User: The target is a DUF1963 domain-containing protein from Novosphingobium chloroacetimidivorans.

Target: MAIDWQKLPERGSALPFNGDQVLLAVPNRLASGRTDPDFPYELHLARWDDDEGMWATNETDDETDGILWLAAAAPTFWAEIDLPY

Starting minibinder: SLTRREIRVLANRALAVLIMRGQDALQRGGSVEDVQEIEREYLSGLPDDVRERYLTDYTPDFMIVIRSLAQ

Computed backbone of the complex, before any changes:
């Protein structure tokens, strides 16, 4: 099986903005603004939070020790994650 | 020494590397156990701080993705 990467749609779409956990690809930008050619994407498991208007990851933010949040437009691709149950 | 941010970035990078290697192994007929061995071998080469952060924050996420791909 392969990860089925899809382009992030405009907000208002049911997927991936329905709150289900998904895999996100976030461009890894160098200071120049270019994507790092060796490591072009960070990958995050996250879910859309309507109240915050952001993606909640399972990761810890180094500055706040709370949830690491991703901005709405930070990912460029997403993929469904199907759990076995 | 690495800052907390650099440690998180490198641990997240390990997650991305391991997801792609795990997918490749599963596509070649490998088992979830084979993928977990790939994870262990990769982690053994990381700085201690980076490996500890990966194990704390990213091992559960890795297994969620791998189990999804294996079904």
């Amino acid at each position: 099986m392969a990860i089925d990467w899809q382009k992030l749609p405009e907000r208002g779409s049911a997927l991936p903005f329905n709150g289900d956990q998904v895999l996100l690809a976030v461009p890894n930008r160098l200071a120049s603004g270019r994507t790092d050619p060796d490591f072009p994407y960070e990958l995050h498991l996250a879910r859309w939070d309507d109240d915050e208007g952001m993606w909640a990851t399972n990761e810890t933010d180094d500055e706040t020790d709370g949830i690491l949040w991703l901005a709405a437009a930070a990912p460029t691709f997403w993929a469904e994650i199907d759990l076995p149950y | 020494s690495l800052t907390r941010r650099e440690i998180r970035v490198l641990a997240n990078r390990a997650l991305a590397v391991l997801i792609m290697r795990g997918q490749d192994a599963l596509q070649r007929g490998g088992s979830v156990e084979d993928v977990q061995e790939i994870e262990r071998e990769y982690l053994s080469g990381l700085p201690d701080d980076v490996r500890e952060r990966y194990l704390t924050d990213y091992t559960p996420d890795f297994m969620i993705v791998i189990r999804s791909l294996a079904q």

Expert: All structures and binding outcomes here are computed, and would need experiments to confirm them.

User: Binder A16 rests against target L43, while binder R53 hydrogen-bonds to the target's T60 backbone and pairs with its D62. Would the A16I/R53S mutant bind weaker than the start, or stronger?

Expert: Weaker, by prediction. I16 touches target E42 and L43, but S53 has no lasting partner. Losing the salt bridge or crowding position 16 could be responsible. The start remains the running best.

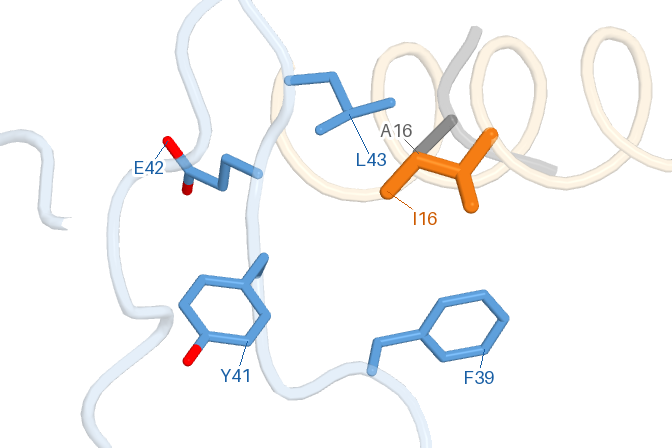
A16I, with the old side chain gray, the new one orange, and target F39, Y41, E42 and L43 blue. Only one of the repeated predictions is pictured each time, with dashes for its possible hydrogen bonds; the text counts only contacts that most of the models share.

User: Binder V65 touches target L23 and L45, and binder S68 bonds to the target's D82 backbone. How does V65L/S68N alter the interaction?

Expert: The predicted interaction is greatly diminished. N68 keeps the backbone bond, but L65 shifts to target I81, and binder I64 leaves target L45. The larger side chains may unseat helix 3.

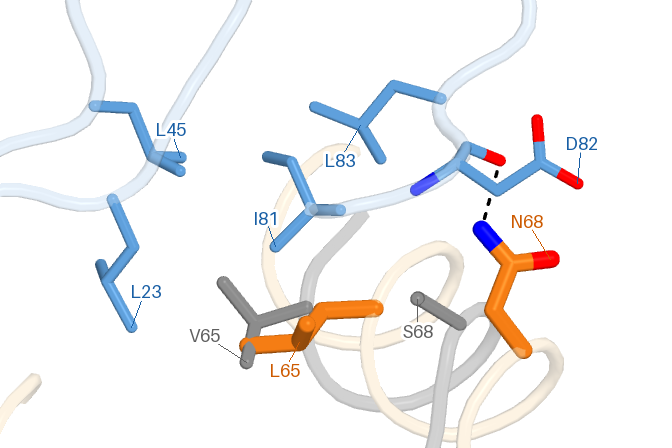
V65L and S68N near target L23, L45, I81 and D82.

User: Binder R13 lies against target F39, and binder I19 against target L43. What's the binding outcome of R13N/I19E?

Expert: A large predicted reduction. The binder cannot be placed reliably, so there are no contacts to interpret. Burying a charge beside leucine is one plausible cost.

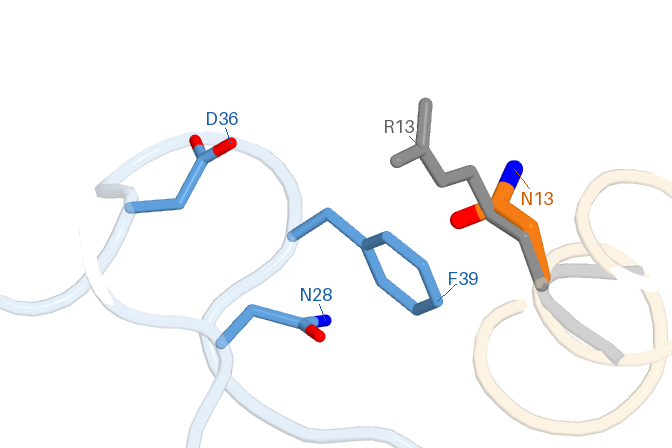
R13N near target N28, D36 and F39.

User: Binder Q23 touches target A2 and I3 and bonds to the I3 backbone. Does Q23M, with R13V beside target F39, reduce the hold?

Expert: Yes, the modelled hold drops sharply. Both new residues keep their neighbours, but methionine cannot supply the hydrogen bond, and binder R8 trades target D62 for E42. Nonpolar contact may not replace those polar links.

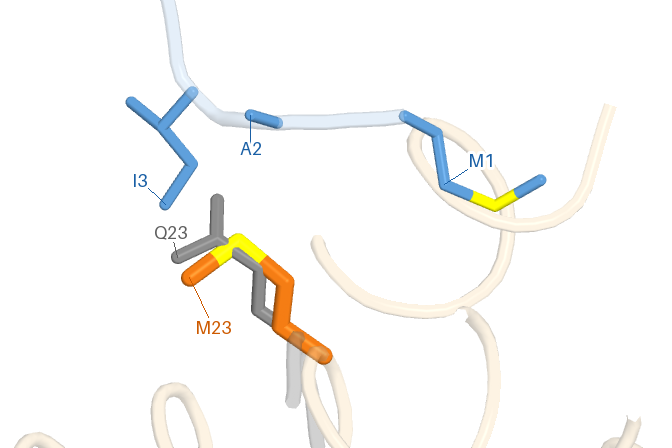
Q23M beside target M1, A2 and I3.

User: Binder R13 and A16 meet target F39 and L43, respectively. Does R13Y/A16L tend to improve or spoil binding?

Expert: It is predicted to spoil it badly. Both contacts survive, but binder R4 and R8 lose their salt bridges to target D65 and D62. Extra bulk may push helix 1 away from that acidic loop.

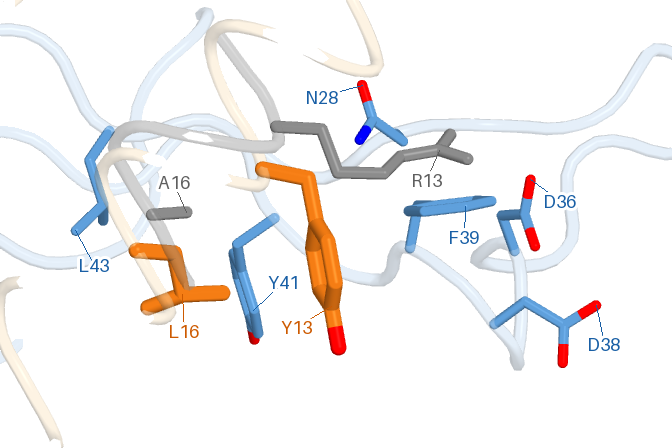
R13Y and A16L near target F39, Y41 and L43.

User: Binder A16 and I19 both touch target L43. Would A16T/I19V bind weaker than the running best, or stronger?

Expert: Probably neither; the predictions are roughly equal, so neither change is kept. Both residues still touch target L43, and T16 adds a bond to its backbone and contact with target F39. The smaller valine might offset that gain, or both effects may be small.

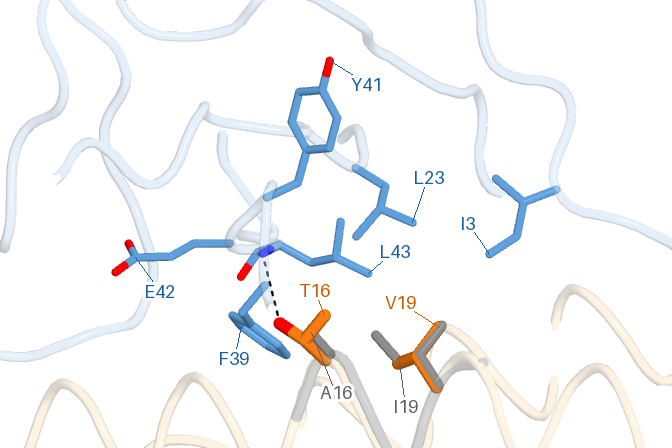
A16T and I19V near target L23, F39 and L43.

User: Binder L15 and V17 only graze target L43 and F39, respectively. How does L15K/V17N alter the interaction?

Expert: It leaves predicted binding about the same. K15 bonds to the target's L43 backbone and pairs with its E59, while N17 finds no steady partner. The cost of stripping water from lysine may cancel its new bonds.

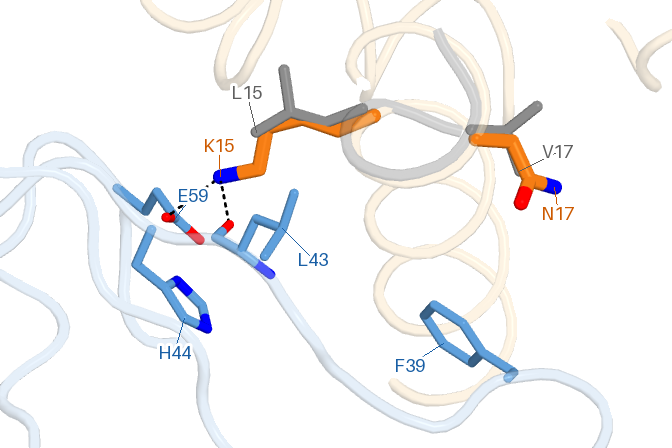
L15K and V17N near target F39, L43 and E59.

User: Binder D61 touches target L45, bonds to target N58 and sits near the like-charged E59. What's the outcome of D61M with Q23Y, which replaces the glutamine bonded to target I3?

Expert: A large reduction in computed binding. M61 still touches target L45 and N58, and Y23 lies on target M1 and A2, but both hydrogen bonds vanish. Their loss may outweigh any relief of charge repulsion.

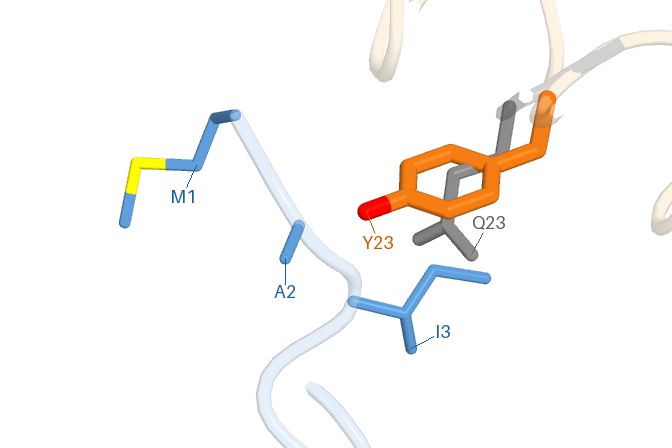
Q23Y beside target M1, A2 and I3.

User: Binder R4 bonds to the target's D62 backbone and pairs with its D65, while binder L69 covers target A2 and I3. Does R4A/L69Q reduce the hold?

Expert: Yes, the expected hold is much weaker. A4 merely touches target D62, and Q69 keeps only target I3. Binder R8 also loses its salt bridge and Q23 its hydrogen bond, suggesting that both ends of the interface loosen.

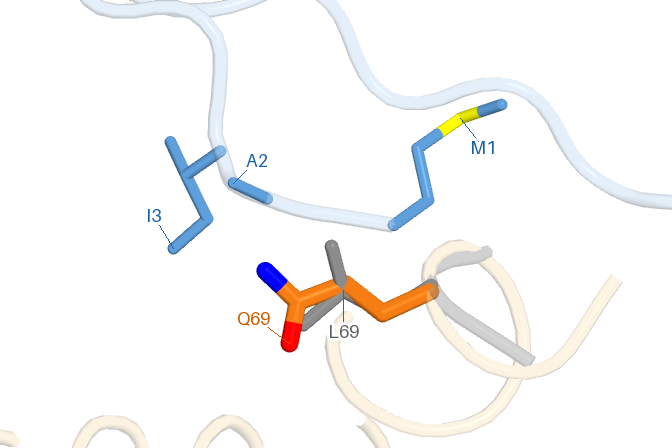
L69Q beside target M1, A2 and I3.

User: Binder A16 touches target L43, while binder M20 has no stable contact. Does A16T/M20F improve or spoil binding?

Expert: It is predicted to improve it, and this mutant becomes the running best. T16 touches target F39 and L43 and bonds to the L43 backbone, while F20 settles against that leucine. A small hydroxyl-bearing residue and an aromatic ring plausibly suit this mix of exposed backbone and nonpolar surface, though neither change is tested alone.

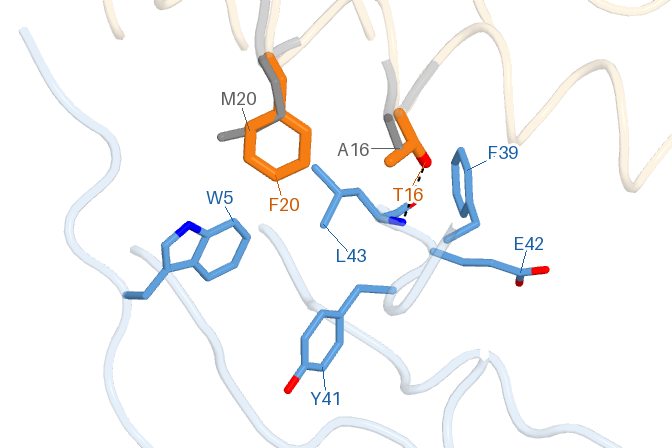
A16T and M20F near target W5, F39 and L43.

User: In this running best, binder R13 touches target F39, and binder Q27 touches target M1. Would R13Q/Q27R bind weaker or stronger?

Expert: Weaker, the predictions suggest. Q13 stays on target F39, but R27 only brushes target M1 and A2. Looser packing there could matter, as could losing a positive charge beside the aromatic ring.

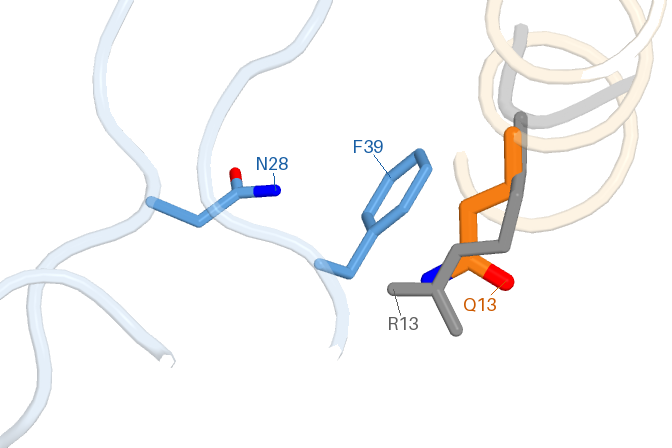
R13Q near target N28 and F39.

User: Binder N12 hydrogen-bonds to the target's L43 backbone and E59. How does N12T alter the interaction when paired with I19M, beside target L43?

Expert: The computed interaction is greatly diminished. T12 touches target E42 but makes neither bond, while M19 reaches target L23 as well as L43. Threonine may be too short to replace asparagine's amide, though methionine could share the blame.

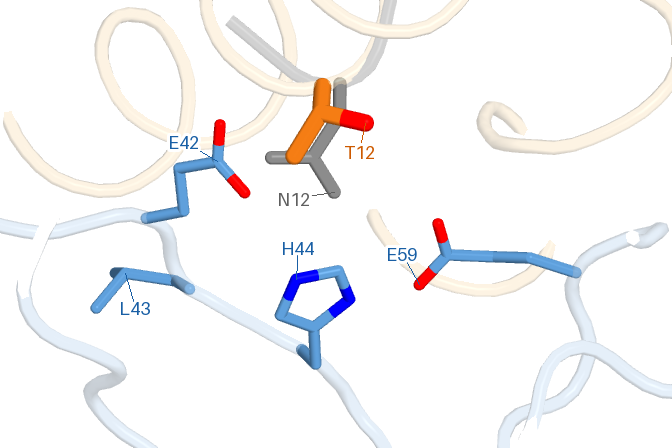
N12T near target E42, L43, H44 and E59.

User: What's the outcome of N12H/L69S, replacing that same asparagine and the leucine covering target A2 and I3?

Expert: A reduction in predicted binding. H12 keeps the bond to target L43 and touches E42 and H44, but loses E59. S69 gives up leucine's packing and forms a backbone bond with target M1, while binder Q23 switches its bond from target I3 to M1. The target's N-terminus may be less well seated.

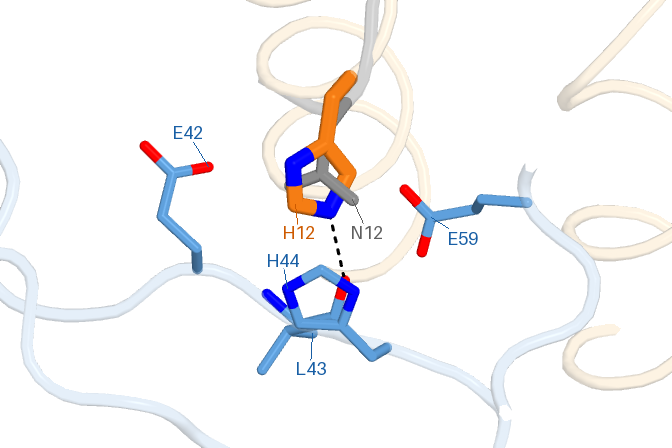
N12H near target E42, L43, H44 and E59.

User: Binder L15 skims target L43, and binder I19 rests on it. Does L15F/I19V reduce the hold?

Expert: No, the predicted hold becomes firmer, and both changes join A16T and M20F in the running best. F15 and V19 both contact target L43. Binder D57 gains bonds to target T60, although binder R53 loses its salt bridge. I19V also appears in an earlier neutral mutant, which hints that the ring's fuller coverage of leucine helps, without proving it.

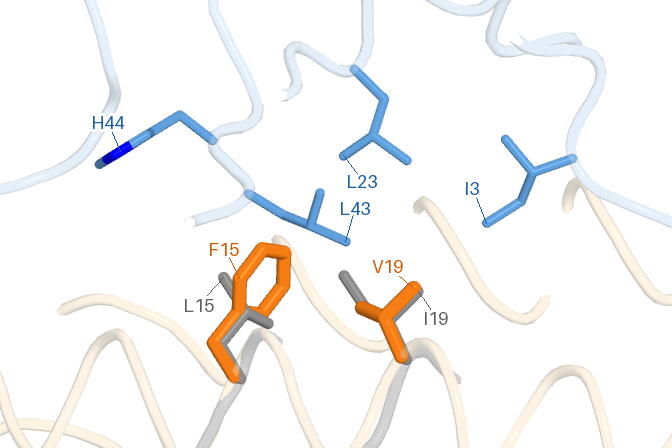
L15F and I19V near target I3, L23, L43 and H44.

User: Binder R5 hardly reaches target D62, while binder D57 touches target E59 and bonds to T60's backbone and side chain. Does R5K/D57Y improve or spoil binding?

Expert: It seems to do neither in the predictions. K5 has no lasting contact, and Y57 lies against target E59 and T60, keeping one bond to T60. Added packing may compensate for the lost backbone bond.

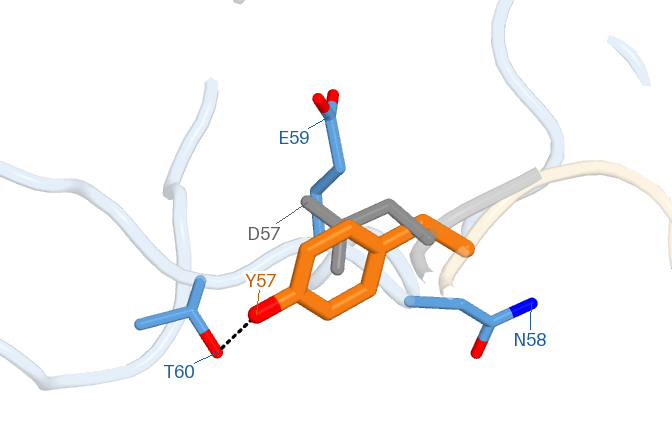
D57Y beside target N58, E59 and T60.

User: Binder R53 bonds to the target's T60 backbone, and binder S68 touches target I81 and bonds to the D82 backbone. Would R53H/S68L bind weaker or stronger?

Expert: Probably neither; computed binding is roughly equal. Both bonds disappear, but L68 nestles against target I81 and D82, and binder R5 pairs with target D62 and E63. These gains may balance the losses.

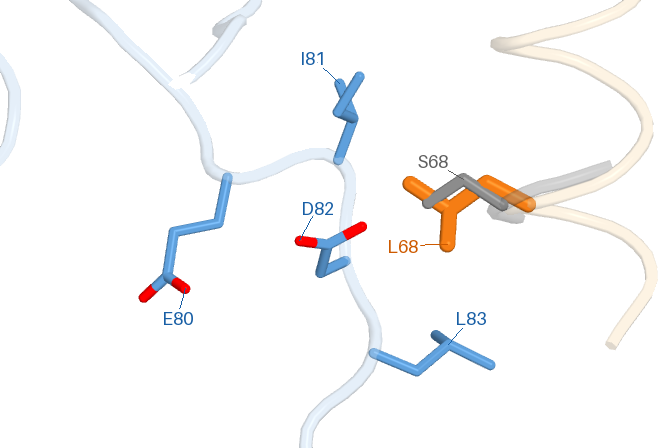
S68L beside target E80, I81, D82 and L83.

User: Binder F20 contacts target L43, and binder Y58 touches and bonds to target E59. How does F20V/Y58A alter the interaction?

Expert: It leaves predicted binding essentially unaltered, although neither new residue keeps a steady contact. Binder N12 gains a bond to target E59, but the contacts do not fully explain why losing two rings costs so little.

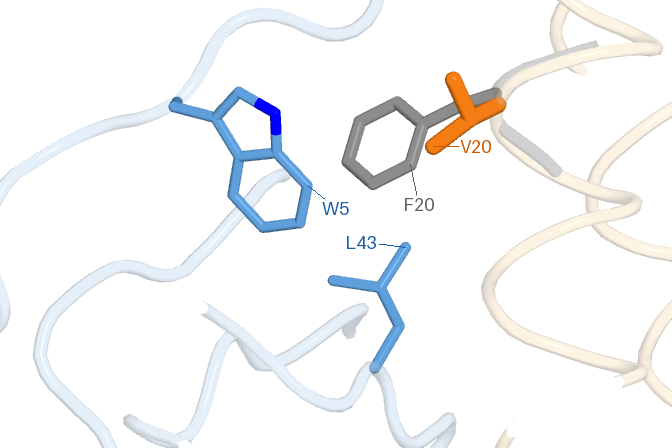
F20V near target W5 and L43.

User: Which design is best overall?

Expert: The one carrying L15F, A16T, I19V and M20F, all in helix 1. It is predicted to bind better than the start, with a confidently modelled interface.

Final design: SLTRREIRVLANRAFTVLVFRGQDALQRGGSVEDVQEIEREYLSGLPDDVRERYLTDYTPDFMIVIRSLAQ

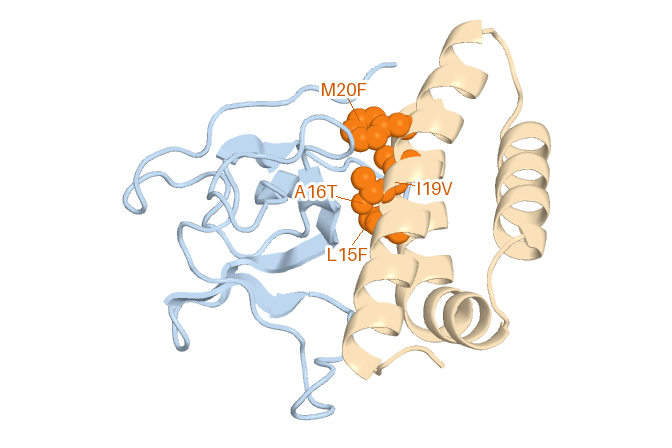
The final complex, with the target pale blue, the binder pale orange and the changed side chains as orange spheres.

User: What does this target want from a binder?

Expert: The predictions favor nonpolar cover around target L43, here from binder F15, V19 and F20, although the ring at 20 appears dispensable. They also favor compact hydrogen-bonding residues, binder N12 and T16, facing that leucine's backbone.

Around this centre, they favor keeping positive R4 and R8 by the target's D62 and D65, and R13 on target F39. Binder Q23 and L69 offer an amide and a nonpolar side chain to the target's N-terminus. In helix 3, binder D61 bonds to target N58, while aliphatic I64 and V65 meet target L45 and L23. Binder positions 5, 17, 57 and 58 look more tolerant.

The predictions disfavor mutants with bulky residues at binder position 16, a charge at 19, or lost hydrogen bonds at 4, 12, 23 or 61. Because the changes come in pairs, each of these single-position lessons remains an inference.